User: The surface in question is a patch of mixed character, made of helical residues and neighbouring loops, with acidic and basic side chains set among a few greasy ones. It belongs to a DUF7768 domain-containing protein from Lachnospiraceae, and a nanobody covers it. Here are the two chains.
Target sequence: MKIIYICSPYHAGSEKILKRNIEYAKELTREILLRGDAAITVHLYMTQCLSEENEKERNIGLTAGMDILRRCDGIIVGEKFGISEGMSKEIRCAKDGNMTIEYRD
Starting nanobody sequence: QVQLVESGGGLVQPGGSLRLSCAASRSISTNSIWGWYRQAPGKERESVASHLPNGSTLYADSVKGRFTISRDNAKNTVYLQMNSLKPEDTAVYYCTTWDIFTSEESWGQGTQVTVSS

Modelled complex:
């Protein structure tokens, strides 16, 4: 069983886009779970605990998310709705660590 | 499935204020989005305001600065404070919840808001 970090968009200026992003993250999580791996979808749970509007809390979440990513066996990158700046940082982190990277659209 | 009951609608003059309430039949998960939608005659239903699990809020551009959504977890209730009301705000207002984990969605029956001189 491998531990796979879920990389997909979260932040949105509208409820419609936010729900879309959440559903996509759940779809990717479901795929990883059903193949017999563990999924780490930090933007689904950290956003329950930390405010995106608070710069300090946003930075805490980004730092913690990167540390979690470096401890995962791989990353899955959901490209269906594009690559955000935050996602680009996660992908770069995974490449620097020679992690297995999977792409989905 | 949770039941949602809206109240506080009515007739108000332009520039007036109303406060809508939405009470849930049971405790709503903190992992839920509370929302207010509205539907004017002959128009599609639109999102007005959303209250996210972390306390952040989203608003339609047309209501920013005039409407405020708030949540009272102890009362299982969400509110929509509507200030500086305009005739264009006339609609049926619906309360919603969407559970992020289960994707369970619930809608109230709606409350009429009419802004007319």
């Amino acid at each position: 069983m491998k531990i796979i970090y879920i990389c997909s968009p979260y932040h949105a200026g509208s409820e419609k886009i936010l729900k879309r992003n959440i559903e996509y993250a759940k779809e990717l999580t479901r795929e990883i779970l059903l193949r017999g791996d563990a999924a780490i979808t930090v933007h689904l749970y950290m956003t329950q605990c930390l405010s995106e509007e608070n710069e300090k809390e946003r930075n805490i979440g980004l730092t913690a998310g990167m540390d979690i990513l470096r401890r995962c066996d791989g990353i899955i990158v959901g490209e269906k709705f594009g690559i955000s700046e935050g996602m680009s940082k996660e992908i770069r982190c995974a490449k620097d660590g020679n992690m297995t990277i999977e792409y989905r659209d | 499935q949770v039941q949602l009951v809206e109240s506080g609608g009515g007739l108000v003059q332009p520039g007036g204020s109303l406060r809508l309430s939405c009470a849930a039949s049971r405790s709503i998960s903190t992992n839920s989005i509370w929302g207010w939608y509205r539907q004017a005659p002959g128009k599609e239903r639109e999102s007005v305001a959303s209250h996210l699990p972390n306390g952040s809020t989203l608003y339609a551009d047309s209501v920013k600065g005039r409407f405020t959504i708030s949540r009272d977890n102890a009362k299982n209730t969400v509110y929509l404070q509507m200030n500086s009301l305009k005739p264009e705000d006339t609609a049926v207002y619906y309360c919603t919840t969407w559970d992020i984990f289960t994707s369970e969605e619930s809608w109230g029956q709606g409350t009429q808001v009419t802004v007319s001189s």
What does each side bring to the contact?

Advisor: Every structure and every change in binding discussed here is computed by a prediction model, and none of it was measured in a lab. Numbering runs sequentially along each chain. The target offers E15, L18, K19, I22, E23, K26, L44, T47, Q48 and C49 from helices, and A12, G13, S14, L50, S51, E52 and E53 from loops. On the binder, framework Y37 and CDR2 S50 both hydrogen-bond to target E15. In CDR2, L52 packs against L18, L58 against S14, and N54 bonds to the backbone of T47 and L50. In CDR3, W98 lies over K19, I22 and E23, I100 packs on I22, the backbones of I100 and F101 bond to K26, S103 bonds to E23 and K26, and E105 forms a salt bridge with K19. N31 in CDR1 bonds to Q48.

User: Trial 1 pairs two substitutions, G35S and S103D. G35, in CDR1, only grazes target E15, while S103, in CDR3, hydrogen-bonds to E23 and K26. What happens to binding in this variant?

Advisor: It likely goes down, and by a wide margin, so the starting design remains the running best. The model settles on no reliable pose, so no new contacts can be read. D103 would bring a negative charge near E23, which may hurt, but the pair can't be separated here.

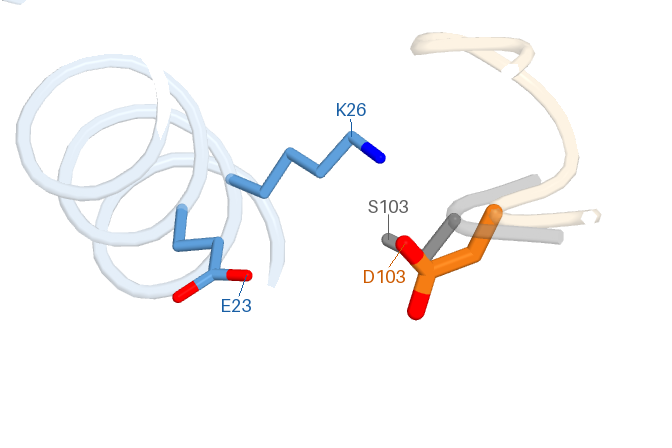
Close-up of S103D near target residues E23 and K26, with the old side chain in gray, the new one in orange and the target in blue. These views use one predicted model apiece and draw its polar contacts as dashes; the text counts only contacts that most of the models share.

User: Trial 2 is G35R alone, at the same CDR1 glycine beside E15. Evaluate how it affects this binder compared with the running best.

Advisor: It probably underperforms the reference, again by a large margin, and is not carried forward. The predicted pose is too uncertain to show what R35 touches. Arginine's positive charge might be expected to suit E15, so the likelier problem is size: glycine has no side chain, and arginine has a long one.

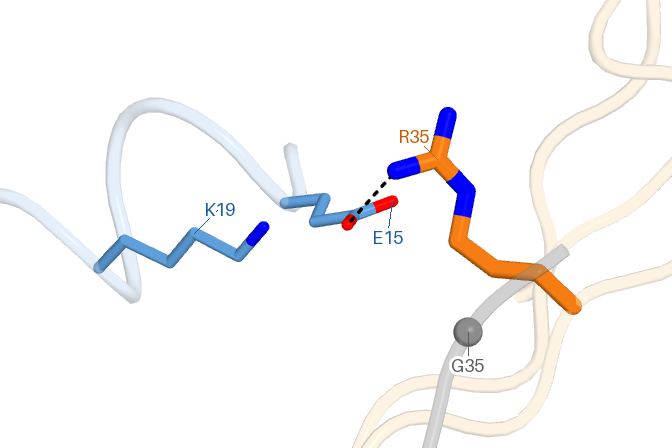
Close-up of G35R, with target residues E15 and K19.

User: Trial 3 is N31F. N31 sits in CDR1 and hydrogen-bonds to target Q48. Is binding to the target diminished in this variant?

Advisor: No, it is predicted to be about the same, and the running best stays as it was. F31 gives up the hydrogen bond and packs on Q48 instead, while N54 loses its packing on T47. Swapping a polar contact for an aromatic one seems to be roughly an even trade.

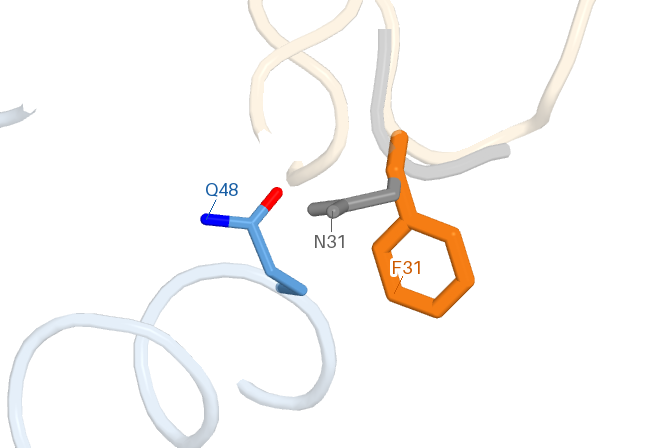
Close-up of N31F beside target residue Q48.

User: Trial 4 is L58I. L58, in CDR2, packs on target S14. Does the substitution reduce binding to the target?

Advisor: No, predicted binding holds at about the same level, with no gain to carry forward. I58 still packs on S14, though N54 again loses its packing on T47. Leucine and isoleucine are equally greasy and equal in size, which probably explains the small effect.

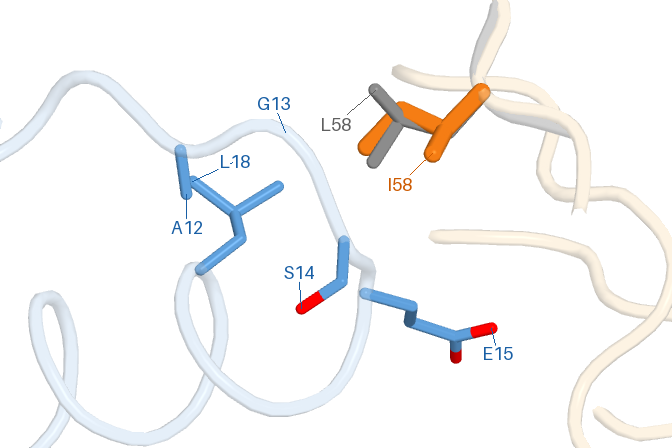
Close-up of L58I, with target residues A12, G13, S14, E15 and L18.

User: Trial 5 is S56D. S56, also in CDR2, makes only slight contact with target S51, E52 and E53. What happens to binding in this variant?

Advisor: It likely goes up, so S56D joins the running best. D56 hydrogen-bonds to S51 and to the backbone of E52, and packs on S51 and E53. Its negative charge lies close to that of E53, an apparent drawback, but the new hydrogen bonds probably outweigh it.

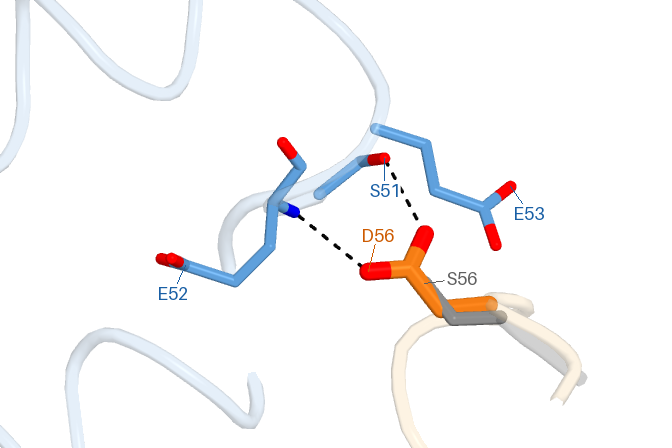
Close-up of S56D, with target residues S51, E52 and E53.

User: Trial 6 pairs F101Y and S103T, both in CDR3. F101 bonds to target K26 through its backbone, and S103 hydrogen-bonds to E23 and K26. Evaluate how the pair affects this binder compared with the running best.

Advisor: It probably underperforms the reference, which is kept. Y101 keeps the backbone bond to K26, and I33 gains packing on E15, but T103 loses both of the serine's hydrogen bonds and merely brushes K26. That loss may account for the drop, though the two substitutions were not tried apart.

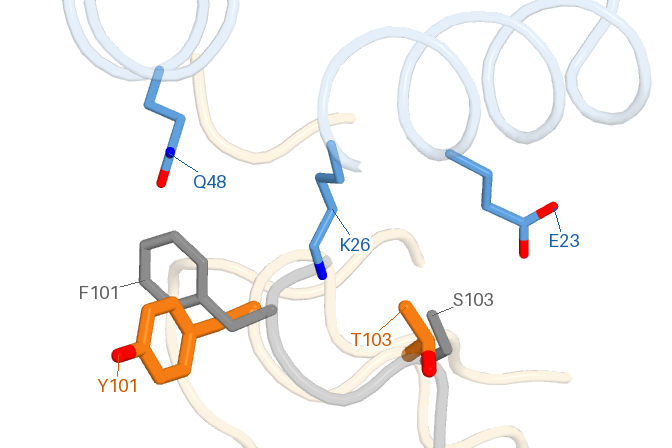
Close-up of S103T and F101Y, with target residues E23, K26 and Q48.

User: Trial 7 pairs S50T and T57Q in CDR2. S50 hydrogen-bonds to target E15, and T57 lightly touches E53. Is binding to the target diminished in this variant?

Advisor: Yes, it is predicted to be diminished, and neither substitution is kept. T50 retains the bond to E15 and adds packing on it, while Q57 has no steady contact with the target. The extra bulk at 50 may be unwelcome, but this trial can't say which substitution matters more.

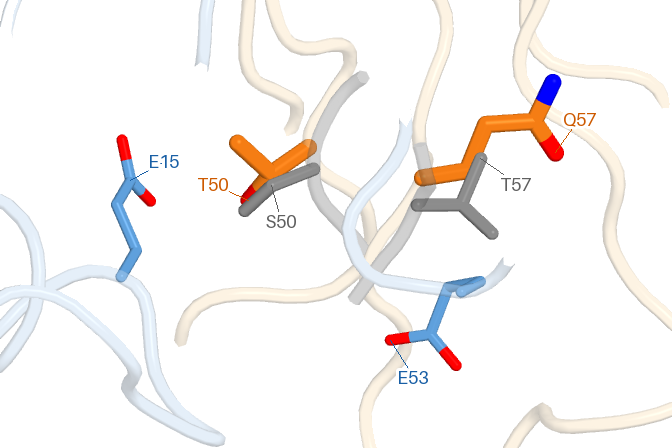
Close-up of S50T and T57Q, with target residues E15 and E53.

User: Trial 8 pairs D56F and S103K. D56 hydrogen-bonds to target S51 and the backbone of E52, and S103 to E23 and K26. Does the pair reduce binding to the target?

Advisor: Yes, the predictions have it reducing binding greatly, and the running best is unchanged. No trustworthy pose emerges, so the new contacts are unknown. Phenylalanine cannot replace aspartate's side-chain hydrogen bonds, and K103 would put a positive charge near that of K26. Either could contribute.

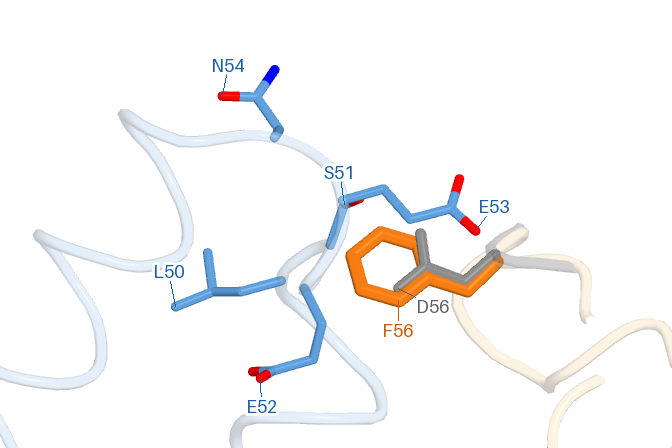
Close-up of D56F laid onto the earlier design's pose, with target residues L50, S51, E52, E53 and N54.

User: Trial 9 is S50Q, on its own. S50 hydrogen-bonds to target E15. What happens to binding in this variant?

Advisor: It likely goes down, and steeply, so serine stays. The contacts alone don't explain this: Q50 still bonds to E15 and packs on it, and the binder's S47 gains a bond to E15 as well. Glutamine is polar too but much larger, so crowding is a possible cause.

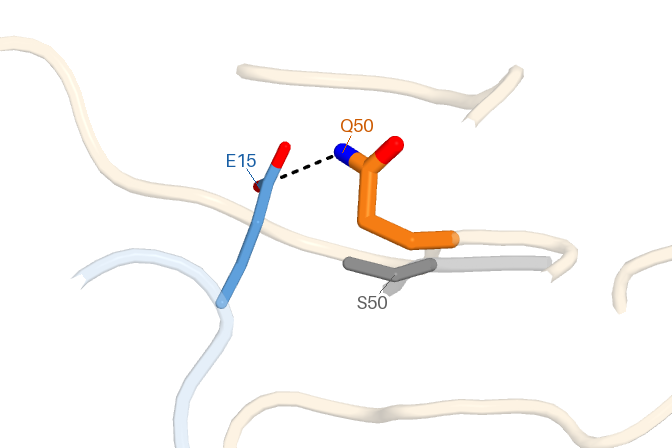
Close-up of S50Q beside target residue E15.

User: Trial 10 pairs I28V in CDR1 with D99E in CDR3. Neither I28 nor D99 has a steady contact with the target. Evaluate how the pair affects this binder compared with the running best.

Advisor: It probably outperforms the reference, and both substitutions are carried forward. Yet V28 and E99 have no steady target contact either, so the interface doesn't explain the gain. Both are conservative changes, one greasy residue for another and one acid for another. Which of them helps is unresolved.

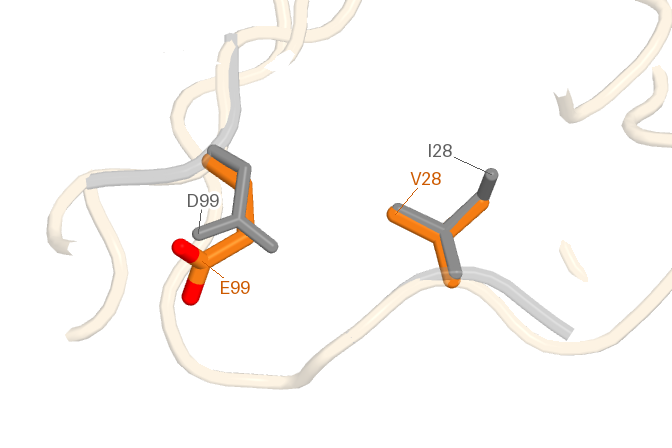
Close-up of I28V and D99E, with no target residue near enough to be drawn.

User: Trial 11 is L58Y. In the running best, L58 packs on target G13 and S14. Is binding to the target diminished in this variant?

Advisor: Yes, it is predicted to be diminished, and leucine is retained. This comes despite a longer list of contacts: Y58 bonds to the backbone of A12 and packs on A12, G13, S14 and L18, while S47 gains a bond to E15. The contacts don't account for the loss. Tyrosine's greater size may carry a cost they don't show.

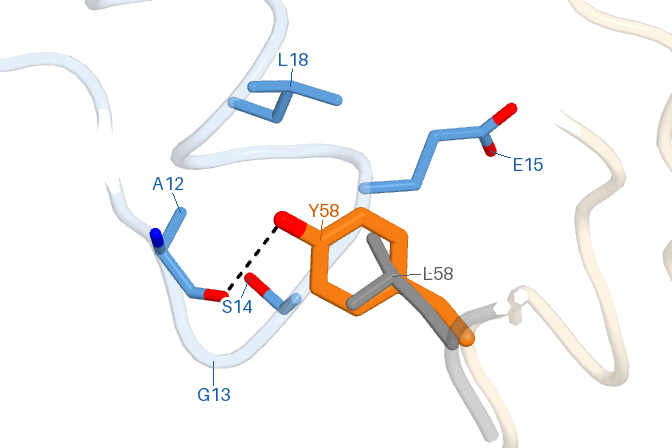
Close-up of L58Y, with target residues A12, G13, S14, E15 and L18.

User: Trial 12 is S50R, at the CDR2 serine that hydrogen-bonds to target E15. Does it reduce binding to the target?

Advisor: Yes, the model expects it to reduce binding severely, and the running best stands. The pose is too unsure for R50's contacts to be read. Opposite charges should attract here, so arginine's bulk is the more plausible problem, in keeping with the poor showing of glutamine at this position.

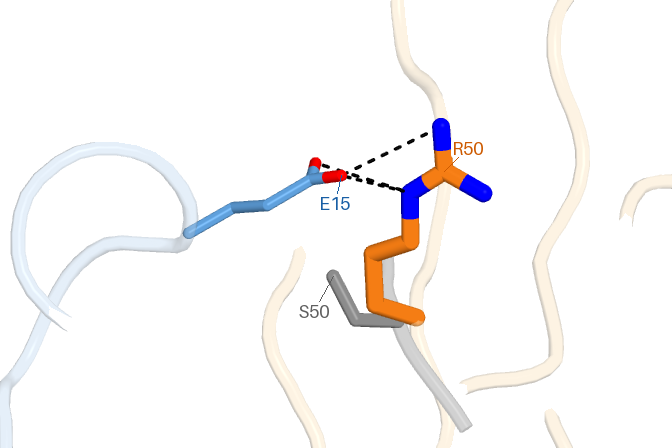
Close-up of S50R beside target residue E15.

User: Trial 13 is N31S. N31, in CDR1, hydrogen-bonds to target Q48 and packs on it. What happens to binding in this variant?

Advisor: It likely goes up, and S31 enters the running best. S31 itself has only a faint contact with Q48, so the direct hydrogen bond is gone. In its place, P53 from CDR2 and F101 from CDR3 now pack on Q48. The smaller side chain may leave room for them.

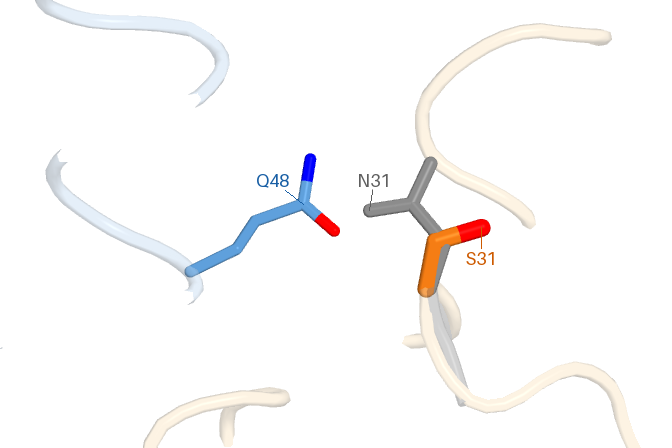
Close-up of N31S beside target residue Q48.

User: Trial 14 is D56N. D56 hydrogen-bonds to target S51 and the backbone of E52, packs on S51 and E53, and holds its negative charge near E53. Evaluate how the substitution affects this binder compared with the running best.

Advisor: It probably underperforms the reference, so aspartate remains. N56 keeps the bond to S51 and the packing on E53, and S47 gains a bond to E15. The bond to the E52 backbone disappears, as does T57's backbone bond to E53. Removing the like charge brings no predicted benefit, perhaps because those lost bonds matter more.

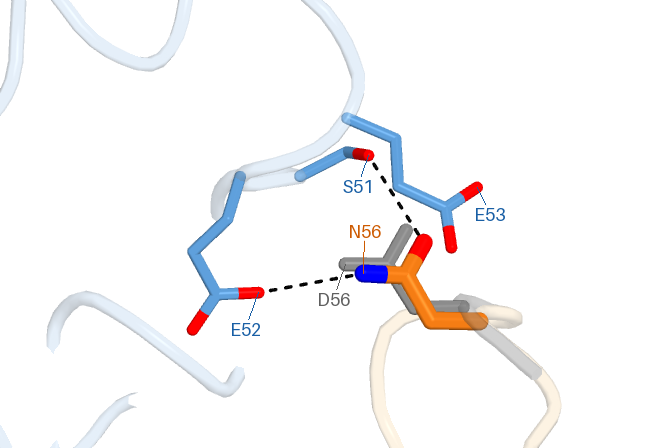
Close-up of D56N, with target residues S51, E52 and E53.

User: Trial 15 is L52D. L52, in CDR2, packs on target L18. Is binding to the target diminished in this variant?

Advisor: Yes, it is predicted to be strongly diminished, and the substitution is dropped. D52 has no steady target contact, and S50 loses its bond to E15. New packing by I33 on L18, N54 on S51 and D56 on E52 doesn't make up for it. A charged side chain is probably a poor partner for greasy L18.

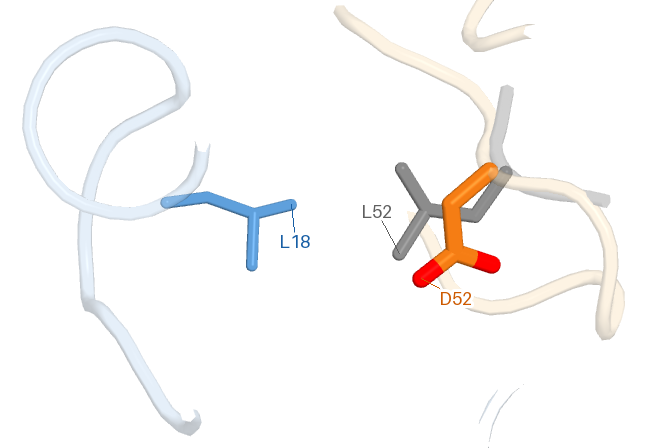
Close-up of L52D beside target residue L18.

User: Trial 16 pairs D56Y with E105G. D56 has its bonds to target S51 and the E52 backbone, and E105, in CDR3, forms a salt bridge with K19. Does the pair reduce binding to the target?

Advisor: Yes, by a large amount according to the model, and the running best is kept. Y56 packs on E53 but makes neither of the aspartate's hydrogen bonds, and G105 cannot form a salt bridge. N54 also loses packing on L50, and T57 its backbone bond to E53, while S47 gains a bond to E15. Both substitutions remove polar contacts, so the blame can't be divided.

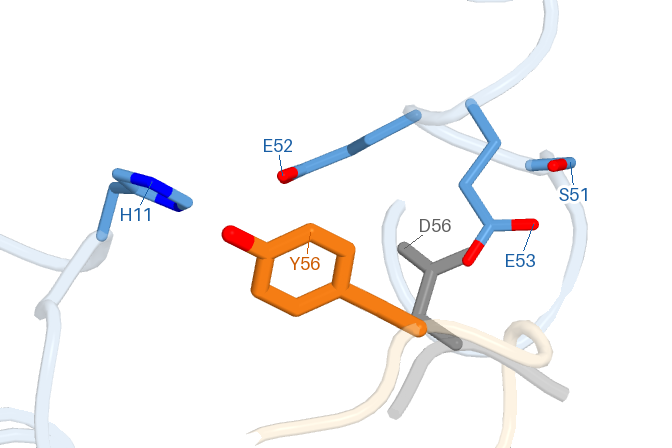
Close-up of D56Y, with target residues H11, S51, E52 and E53.

User: Trial 17 is L58V. L58 packs on target G13 and S14. What happens to binding in this variant?

Advisor: It likely goes down, leaving leucine in place. V58 still packs on S14 but no longer on G13, and T57 loses its backbone bond to E53. Valine is greasy but smaller, so it probably fills this spot less well.

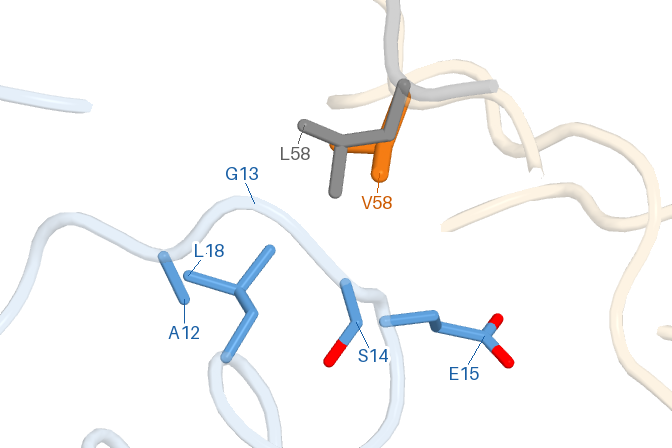
Close-up of L58V, with target residues A12, G13, S14, E15 and L18.

User: Trial 18 pairs L58Y with Y59H. L58 packs on target G13 and S14, and its neighbour Y59 only skims G13. Evaluate how the pair affects this binder compared with the running best.

Advisor: It probably underperforms the reference, and neither substitution is adopted. Y58 again bonds to the A12 backbone and packs on A12, G13, S14 and L18, and S47 bonds to E15. H59 has no steady contact, and T57 loses its backbone bond to E53. L58Y alone was also predicted to be worse, so Y59H at least doesn't rescue it.

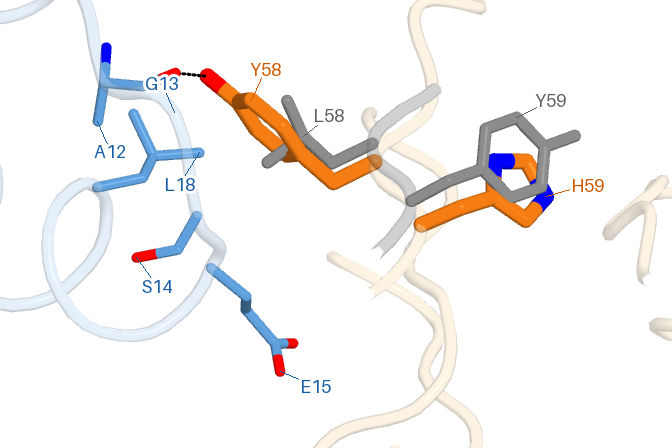
Close-up of L58Y and Y59H, with target residues A12, G13, S14, E15 and L18.

User: Trial 19 is D56P, at the CDR2 aspartate that bonds to target S51 and the E52 backbone. Is binding to the target diminished in this variant?

Advisor: Yes, it is predicted to be greatly diminished, and D56 stays. P56 only packs on E53. N54 loses its bond to the T47 backbone and its packing on L50, and T57 loses its backbone bond to E53. Proline's side chain cannot hydrogen-bond, which probably explains part of the fall.

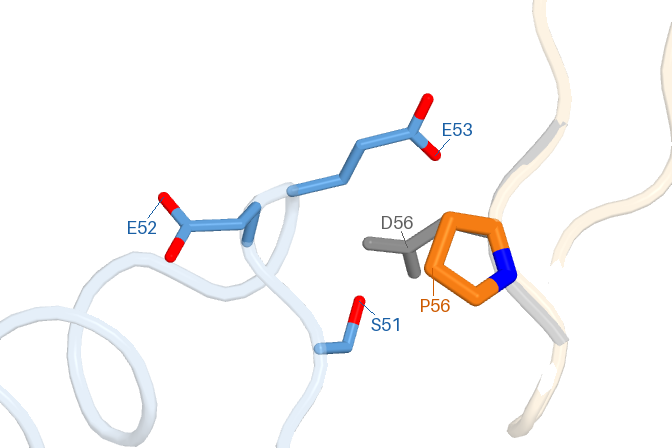
Close-up of D56P, with target residues S51, E52 and E53.

User: Which design is the overall best, and how does it differ from the start?

Advisor: It is the running best from trial 13, carrying S56D, I28V, D99E and N31S. It is predicted to bind far better than the starting design, with a confidently modelled interface.
Final nanobody sequence: QVQLVESGGGLVQPGGSLRLSCAASRSVSTSSIWGWYRQAPGKERESVASHLPNGDTLYADSVKGRFTISRDNAKNTVYLQMNSLKPEDTAVYYCTTWEIFTSEESWGQGTQVTVSS

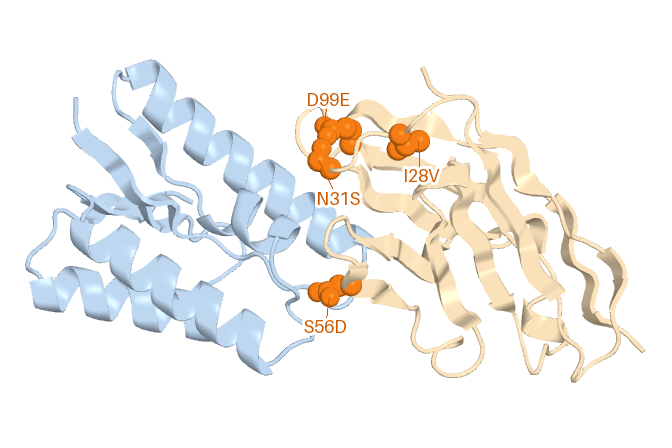
The whole final complex, with the target in pale blue, the binder in pale orange and the side chains that differ from the start as orange spheres.

User: So what does this target want from a binder?

Advisor: The predictions favor a small polar residue at 50, where serine bonds to E15. The much larger glutamine and arginine fare far worse, and threonine also does worse, though only alongside T57Q. At 56 they favor aspartate, which reaches S51 and the E52 backbone. Asparagine and proline are both worse, as are phenylalanine and tyrosine in pairs, so the nearby charge of E53 is no reason to give aspartate up.

Greasy side chains suit 52, facing L18, and 58, facing G13 and S14. Aspartate at 52 is costly. At 58, leucine is favored over valine and tyrosine, while isoleucine came out level in the starting design. At 31, serine is favored, apparently by letting P53 and F101 pack on Q48. Glycine at 35 is best left alone, since arginine there is predicted to be very damaging.

In CDR3, S103's bonds to E23 and K26 and E105's salt bridge with K19 look worth keeping, but their replacements were only tried in pairs, so that advice is tentative. Y37, N54, W98 and I100 also carry contacts, though none was varied. Lastly, more contacts don't guarantee better predicted binding: S50Q and L58Y both add some and still lose ground.